Student: The target is a Bacillota serine acetyltransferase, possibly just one domain: MYINTPEIGPRLFIQHGFATNISALKIGSDCWINQQVTIGYTFDKKPPTIGNGVRISAGTKVIGNIKIEDNVIIAANAAVVKDIEENDIVGGVPAKKIGVNIEHKLYVNTKNKEEIL

The starting design is an antibody Fv: VH: QVQLVQSGAEVKETGESLNISCKVSGNSFTDYYISWVRQMPGNGLEWMGRINPDTSFTNYRPSFQGHVTISADKSTSTAYLQWRSLKASDTAMYYCAREIPWDPDFGYGPSGLDIWGQGTMVTVSS VL: EIVMTQSPLTLPVTPGAPASISCRSSQSLDDPDTTILVDWYLQKPGQSPQLLIYLNSNRASGVPDRFSGSGSGTDFTLKISRVEAEDVGVYYCMQGLKYIDFGQGTRLEIK

Co-folded model of the target and the binder:
Amino acid sequence: MYINTPEIGPRLFIQHGFATNISALKIGSDCWINQQVTIGYTFDKKPPTIGNGVRISAGTKVIGNIKIEDNVIIAANAAVVKDIEENDIVGGVPAKKIGVNIEHKLYVNTKNKEEIL
Amino acid sequence: QVQLVQSGAEVKETGESLNISCKVSGNSFTDYYISWVRQMPGNGLEWMGRINPDTSFTNYRPSFQGHVTISADKSTSTAYLQWRSLKASDTAMYYCAREIPWDPDFGYGPSGLDIWGQGTMVTVSS
Amino acid sequence: EIVMTQSPLTLPVTPGAPASISCRSSQSLDDPDTTILVDWYLQKPGQSPQLLIYLNSNRASGVPDRFSGSGSGTDFTLKISRVEAEDVGVYYCMQGLKYIDFGQGTRLEIK
Repeated sequence: MYINTPEIGPRLFIQHGFATNISALKIGSDCWINQQVTIGYTFDKKPPTIGNGVRISAGTKVIGNIKIEDNVIIAANAAVVKDIEENDIVGGVPAKKIGVNIEHKLYVNTKNKEEIL
Repeated sequence: QVQLVQSGAEVKETGESLNISCKVSGNSFTDYYISWVRQMPGNGLEWMGRINPDTSFTNYRPSFQGHVTISADKSTSTAYLQWRSLKASDTAMYYCAREIPWDPDFGYGPSGLDIWGQGTMVTVSS
Repeated sequence: EIVMTQSPLTLPVTPGAPASISCRSSQSLDDPDTTILVDWYLQKPGQSPQLLIYLNSNRASGVPDRFSGSGSGTDFTLKISRVEAEDVGVYYCMQGLKYIDFGQGTRLEIK
């Protein structure tokens, strides 16, 4: 795992951080990031800004001078190349809105899935 | 083998309170949302709201917000639909249904209402 | 809320013939890049609804392969390649972007 992000808020949860590269301008509080995630930038040399309570699922690419607003959920293997509005659930290549995050569930509230096995 | 078993039919009068139940067996109660669906006589399906039994989070269709209360009891694996004051227009069949919570780790969101209770007929006379 | 509009509302079918049910979604003016994903349900006479198709095209467990779903954008279709007597009932499309919104139903009848 590689992290090159100058400003990271509290309670960042990295689940299975294998092959994950995090190169953002800022990551807010209470974010959740899985394995094989790439957060980086393009030719404009400005990395993404990540808000609070953002969930970034496995295999996702978040690329460019874009803003991921608070409480966004990004589904596995998505390619995010545009700004994402607060509370959106997005997926696919390129990522499109597929839902609305209404519960704002935190990592601590989902830890039980590891204990249910 | 998963079952949602609802409480029996109810005959009530306007202004009375009511609490109907949906007991879940055969899976972990806190792993799935429970939705409530109304079907008025001779009409289609109308989603009322859902609960996450793990967190007690509820989400209502706006037209039902404030008119019913959805709750859950983890210790009995039971979800509830409650009215403080019934109206004649509450006469309907009420279903509970299991809803798979959205899990982005598996590449996709909720996959629908896959298991339904048998229904609870509620008749409200004026 | 998203309005789901089904057609036809009543569908009489000769046994063994194909059937097709359409579902169209409304779209919010504020969500130009939203993907609508549709489930299909069957309510047989006197029974609870049952899930047939989820996420446009995936058959639920135990659903025969004569049922198929397709669609994108705002237009979605359920097809039954060869209608059988046990297929009688009311079919509902559904989407769950934020709230769950059912279509008004299509009554399949054997003629």

How does it sit?

Tutor: All structures and binding effects here are computational calls, not measurements. Numbering runs sequentially along each chain, and residues without VH or VL are the target's.

VH Tyr33, VH Asn52 and VH Thr55 hydrogen-bond to Glu103, while VH Phe57 and VH Asn59 rest against Ile102. VH Trp102 covers Ile73, Ala75, Ile89 and Ile98, and VH Pro104 forms a backbone hydrogen bond with Ala76. Salt bridges join VH Asp105 to Arg55 and VH Asp54 to Lys105. VL grips the strand from Lys97 to Val100, partly backbone to backbone. This design is our first reference.

Student: Tell me whether a mutant with threonine in place of VH Phe57 and glutamate in place of VL Thr34 gains or loses predicted affinity.

Tutor: It loses a great deal, and no reliable pose emerges. VH Phe57 lies against Ile102 and Glu103, whereas VL Thr34 only grazes Lys97. Threonine probably covers less than the ring, but either edit could be responsible.

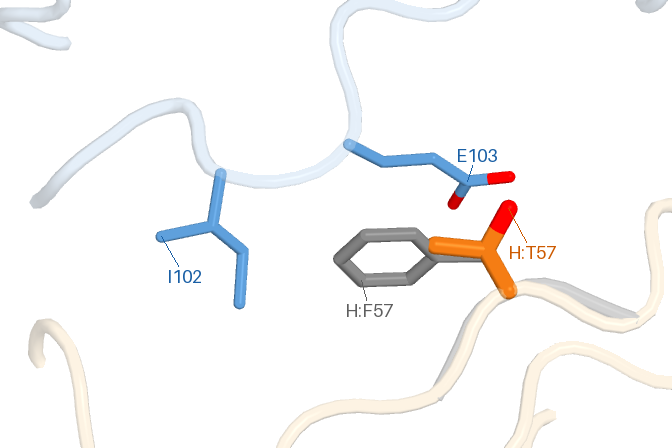
Threonine (orange) in place of VH Phe57 (gray), overlaid on the reference pose, with the target's Ile102 and Glu103 (blue). The close-ups each come from a single predicted structure, whose polar contacts are dashed; some don't hold up in repeat predictions, and the text doesn't count them.

Student: Does glutamine in place of VH Asp105, again with glutamate in place of VL Thr34, improve modelled binding, or is it a liability?

Tutor: It's a major predicted liability, leaving the pose uncertain. Neutral glutamine cannot keep the salt bridge to Arg55, though the shared VL edit might explain both results.

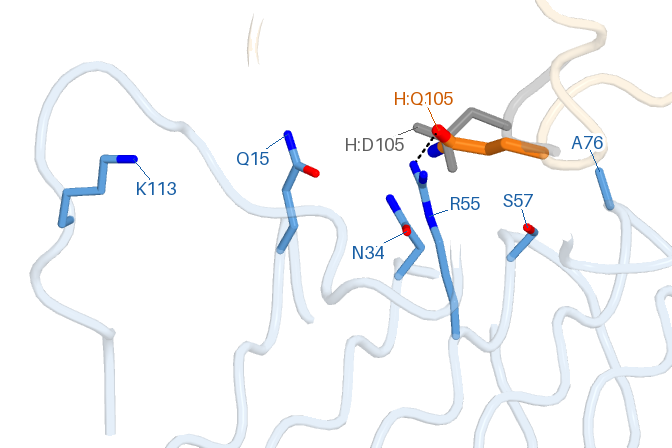
Glutamine in place of VH Asp105, near Arg55, Ser57 and Ala76.

Student: Could lysine in place of VH Phe57 and tryptophan in place of VH Asn59 give a tighter predicted hold?

Tutor: No, a far looser one is expected, with no dependable pose. Both original residues touch Ile102. Lysine puts charge beside that hydrophobic side chain, and tryptophan may crowd it.

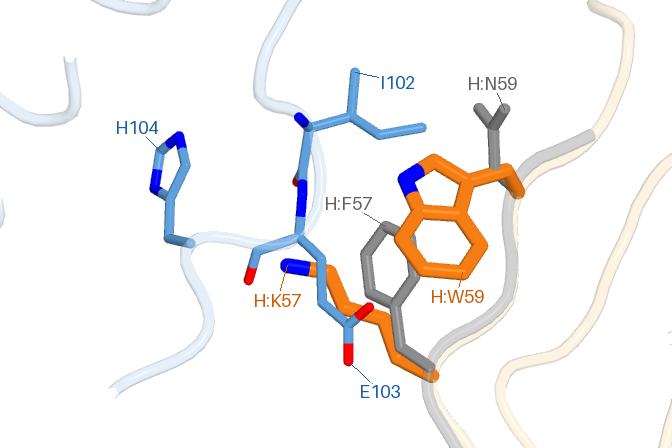
Lysine in place of VH Phe57 and tryptophan in place of VH Asn59, overlaid on the reference pose by Ile102 and Glu103.

Student: Is predicted binding preserved with serine in place of VH Phe29 and glutamate in place of VL Pro32?

Tutor: Preserved and improved in the model, so this mutant becomes the reference. Neither position steadily touches the target, before or after. Elsewhere, VH Asp31 takes over the Lys105 salt bridge from VH Asp54, VH Arg50 meets Ile102 as VL Lys98 leaves it, and VL Leu97 reaches Lys97. The loops may settle differently, but neither edit can be credited alone.

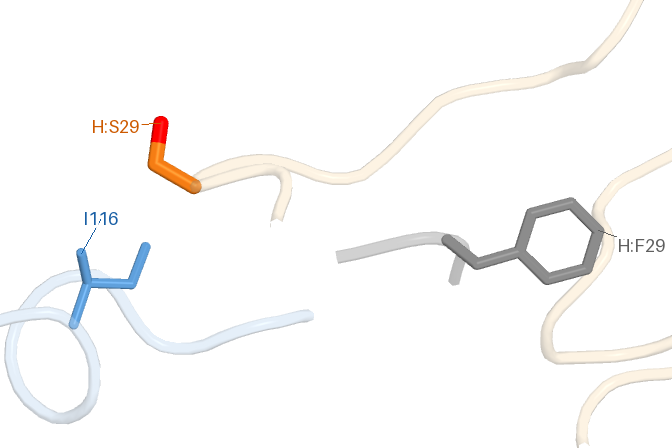
Serine in place of VH Phe29, with Ile116 drawn and the old binder overlaid on the new pose.

Student: Do phenylalanine in place of VH Tyr33 and tyrosine in place of VH Pro104 make the modelled binder stickier?

Tutor: No, much less sticky by prediction, and its placement is unclear. Phenylalanine lacks the hydroxyl that bonds to Glu103. Compact VH Pro104 fits against Ile73 and Ala75, where tyrosine might disrupt both the packing and the backbone bond to Ala76.

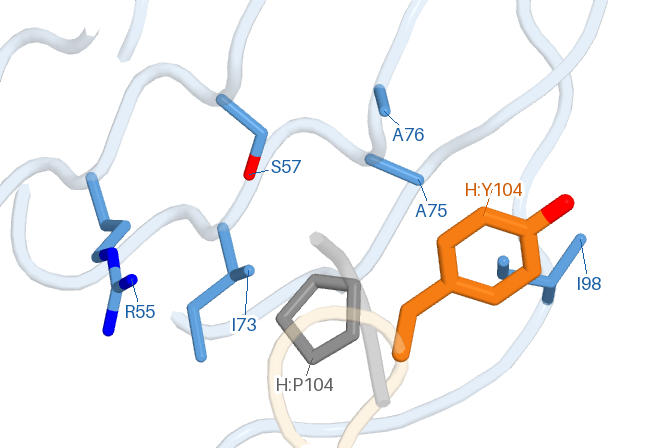
Tyrosine in place of VH Pro104, near Ile73, Ala75 and Ala76.

Student: With leucine in place of VH Ser29 and serine in place of VH Asp31, does computed affinity rise or fall?

Tutor: It falls. VH Leu29 makes no steady contact either, and VH Ser31 only brushes Lys105, without the salt bridge. VL Leu97 gains packing on Val100, but VH Trp102 leaves Ala75 and Ile89, and VL Asp33 loses its backbone bond to Lys97. The missing charge plausibly contributes.

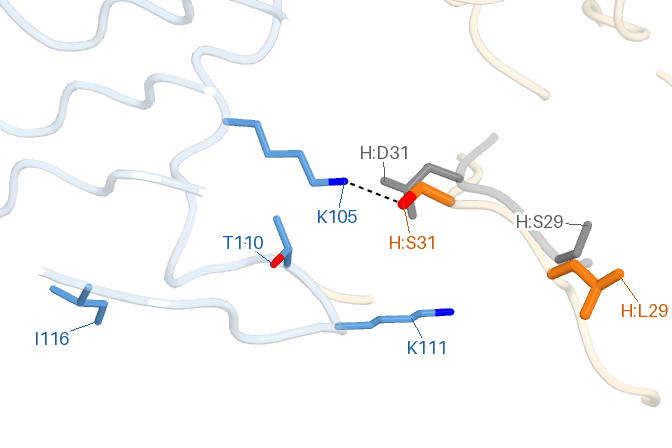
Serine in place of VH Asp31 and leucine in place of VH Ser29, with Lys105 and Ile116.

Student: Does tyrosine in place of both VH Ser28 and VH Thr55 help or hurt predicted binding?

Tutor: It hurts badly, and the model settles on no convincing pose. VH Ser28 has no regular target contact, but VH Thr55 hydrogen-bonds to Glu103. Tyrosine's hydroxyl sits much farther out, perhaps too far to replace that bond.

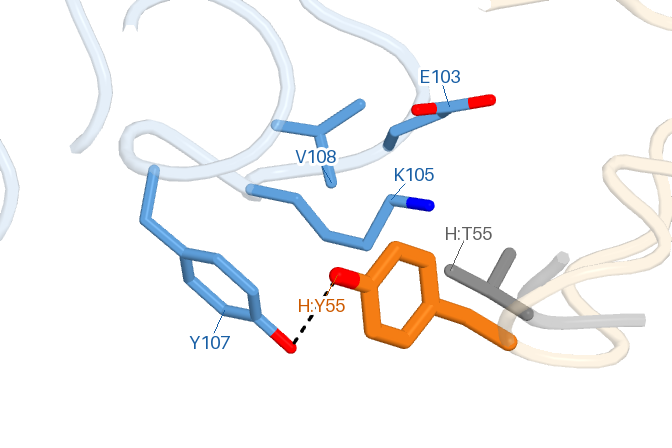
Tyrosine in place of VH Thr55, near Glu103 and Lys105.

Student: Could serine in place of VH Asp31 and alanine in place of VH Asp105 tighten the modelled hold?

Tutor: No, the predicted hold is looser. VH Ser31 gives up Lys105, and VH Ala105 loses the Arg55 salt bridge and a hydrogen bond to Ser57. VH Asp103 pairs with Arg55 instead, which may cushion the loss, though some packing on Ile102, Ala75 and Lys97 also goes.

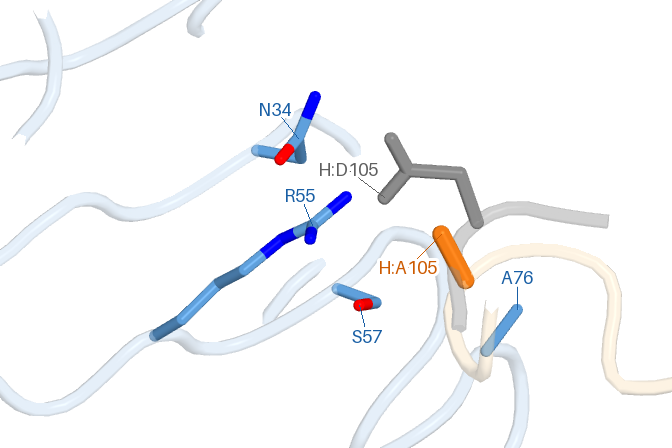
Alanine in place of VH Asp105, near Arg55 and Ser57.

Student: Is computed binding preserved with valine in place of VH Thr30 and aspartate in place of VL Leu97?

Tutor: No, computed binding is reduced. VH position 30 makes no steady contact either way. VL Leu97 lies along Lys97, Ile98 and Gly99 and bonds to the Val100 backbone, whereas aspartate merely rests against Val100. A short, charged side chain seems poorly suited to this largely nonpolar stretch.

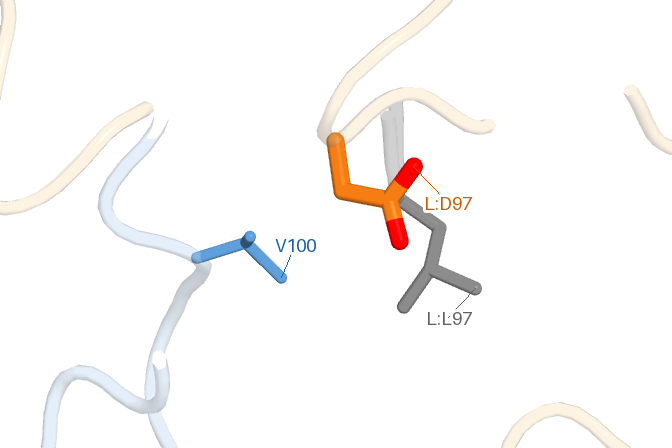
Aspartate in place of VL Leu97 beside Val100, with the old binder overlaid on the new pose.

Student: Do lysine in place of VH Asn52 and arginine in place of VL Thr34 make the binder stickier in the model?

Tutor: No, it's predicted to be far less sticky, without a trustworthy pose. VH Asn52 nestles against Glu103 and hydrogen-bonds to it, so lysine may be too long despite its complementary charge. VL Thr34 now touches Lys97, which could repel arginine.

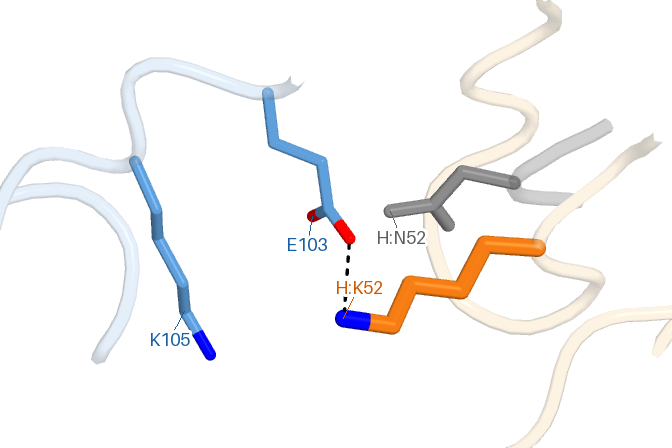
Lysine in place of VH Asn52, near Glu103 and Lys105.

Student: Tell me whether tyrosine in place of VH Trp102 and glutamate in place of VL Thr35 gain or lose predicted affinity.

Tutor: They gain it, and this mutant becomes the reference. VH Tyr102 keeps Ala75 and Ile98 while releasing Ile89. VL Glu35 retains the backbone bond to Lys97 and adds packing against Lys96. An acid may suit these lysines, although it forms no salt bridge and the two edits' effects can't be separated.

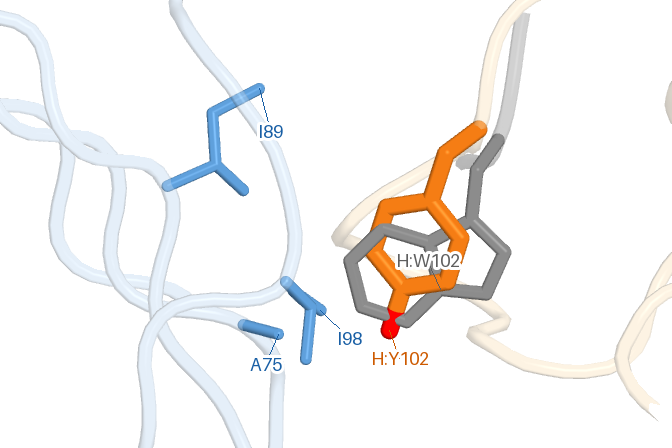
Tyrosine in place of VH Trp102, with Ala75, Ile89 and Ile98.

Student: Is tyrosine in place of both VH Phe106 and VL Lys98 an improvement or a liability for modelled binding?

Tutor: A severe liability in the prediction, with the pose unresolved. VH Phe106 has no lasting target contact, while VL Lys98 leans on Val100. A rigid ring might fit there less well than flexible lysine, but the contacts don't settle the cause.

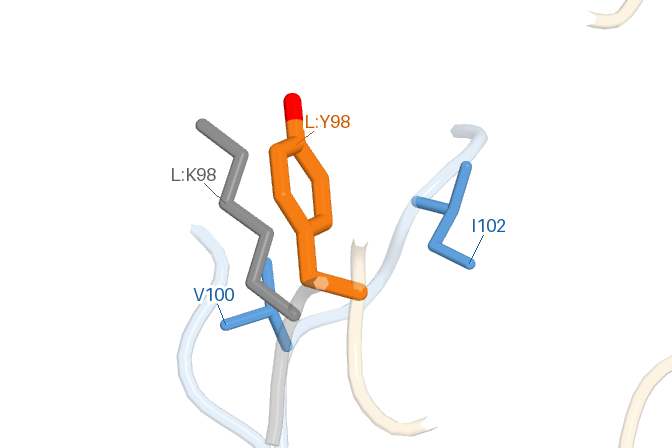
Tyrosine in place of VL Lys98, near Val100 and Ile102.

Student: Could glutamate in place of VH Asp105 and threonine in place of VL Gly96 give a tighter computed hold?

Tutor: No, a much looser one is predicted, with no clear pose. Glutamate keeps the charge, but its length may spoil the fit to Arg55 and Ser57. VL Gly96 makes no steady contact, yet a branched replacement could distort the loop carrying VL Leu97.

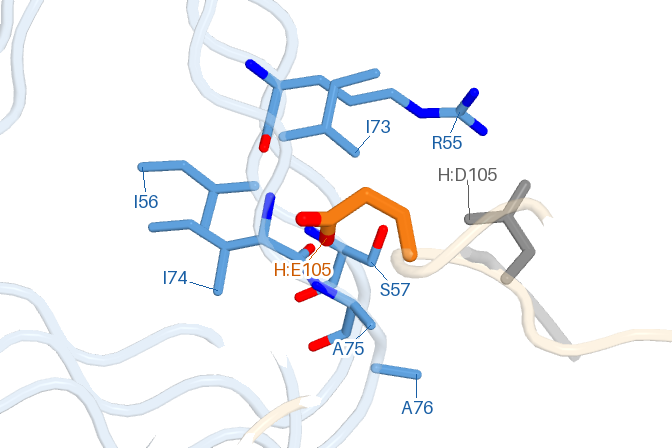
Glutamate in place of VH Asp105, overlaid on the reference pose near Arg55 and Ser57.

Student: Is predicted binding preserved with serine in place of VH Asp105 and arginine in place of VL Thr34?

Tutor: No, it drops sharply in the model. VH Ser105 hydrogen-bonds to Arg55 and Ser57 but offers no charge pairing. VL Arg34 only skims Lys97 and Ile98, and some packing on Ile73, Ala75 and Ile102 disappears. Alanine at VH position 105 costs less in its own mutant, so the arginine may share the blame.

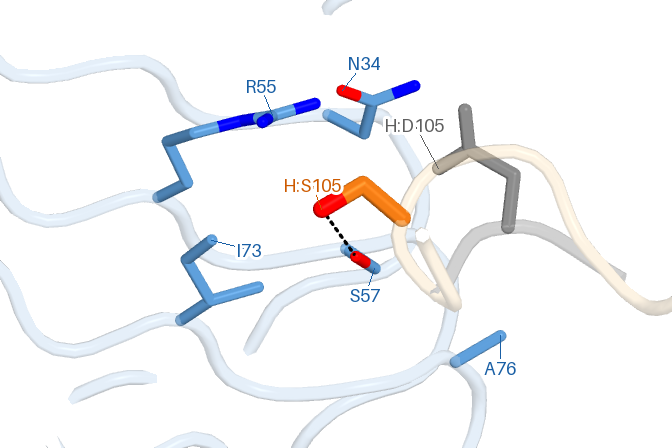
Serine in place of VH Asp105, near Arg55 and Ser57.

Student: Which design is best overall?

Tutor: The one carrying VH Ser29, VH Tyr102, VL Glu32 and VL Glu35: VH: QVQLVQSGAEVKETGESLNISCKVSGNSSTDYYISWVRQMPGNGLEWMGRINPDTSFTNYRPSFQGHVTISADKSTSTAYLQWRSLKASDTAMYYCAREIPYDPDFGYGPSGLDIWGQGTMVTVSS VL: EIVMTQSPLTLPVTPGAPASISCRSSQSLDDEDTEILVDWYLQKPGQSPQLLIYLNSNRASGVPDRFSGSGSGTDFTLKISRVEAEDVGVYYCMQGLKYIDFGQGTRLEIK

It is predicted to bind better than the start, with moderate confidence in the interface.

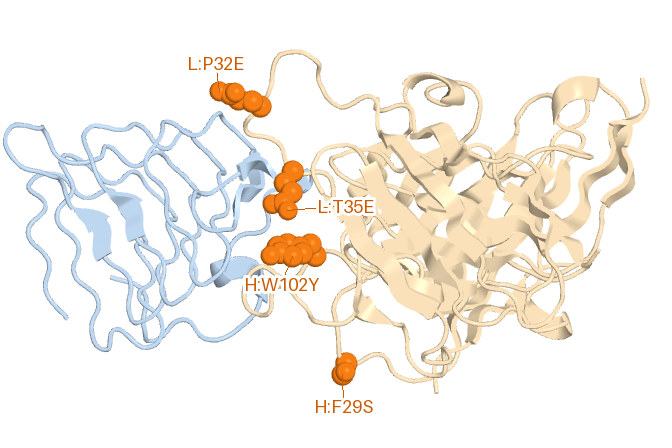
The final complex, target pale blue and binder pale orange, with side chains that differ from the start as orange spheres.

Student: What does this target want from a binder?

Tutor: Since the edits come in pairs, single-position lessons are inferences. The predictions favor aspartates at VH 31 and 105, facing Lys105 and Arg55, and hydrogen bonds to Glu103 from VH Tyr33, VH Asn52 and VH Thr55. Nonpolar target surfaces appear to suit VH Phe57, VH Tyr102, compact VH Pro104 and VL Leu97. Along the Lys96 to Val100 strand, they favor preserved backbone bonds, glutamate at VL 35 and threonine at VL 34. They disfavor removing those aspartates, crowding Glu103 or Ile102, and replacing hydrophobic contacts with charge.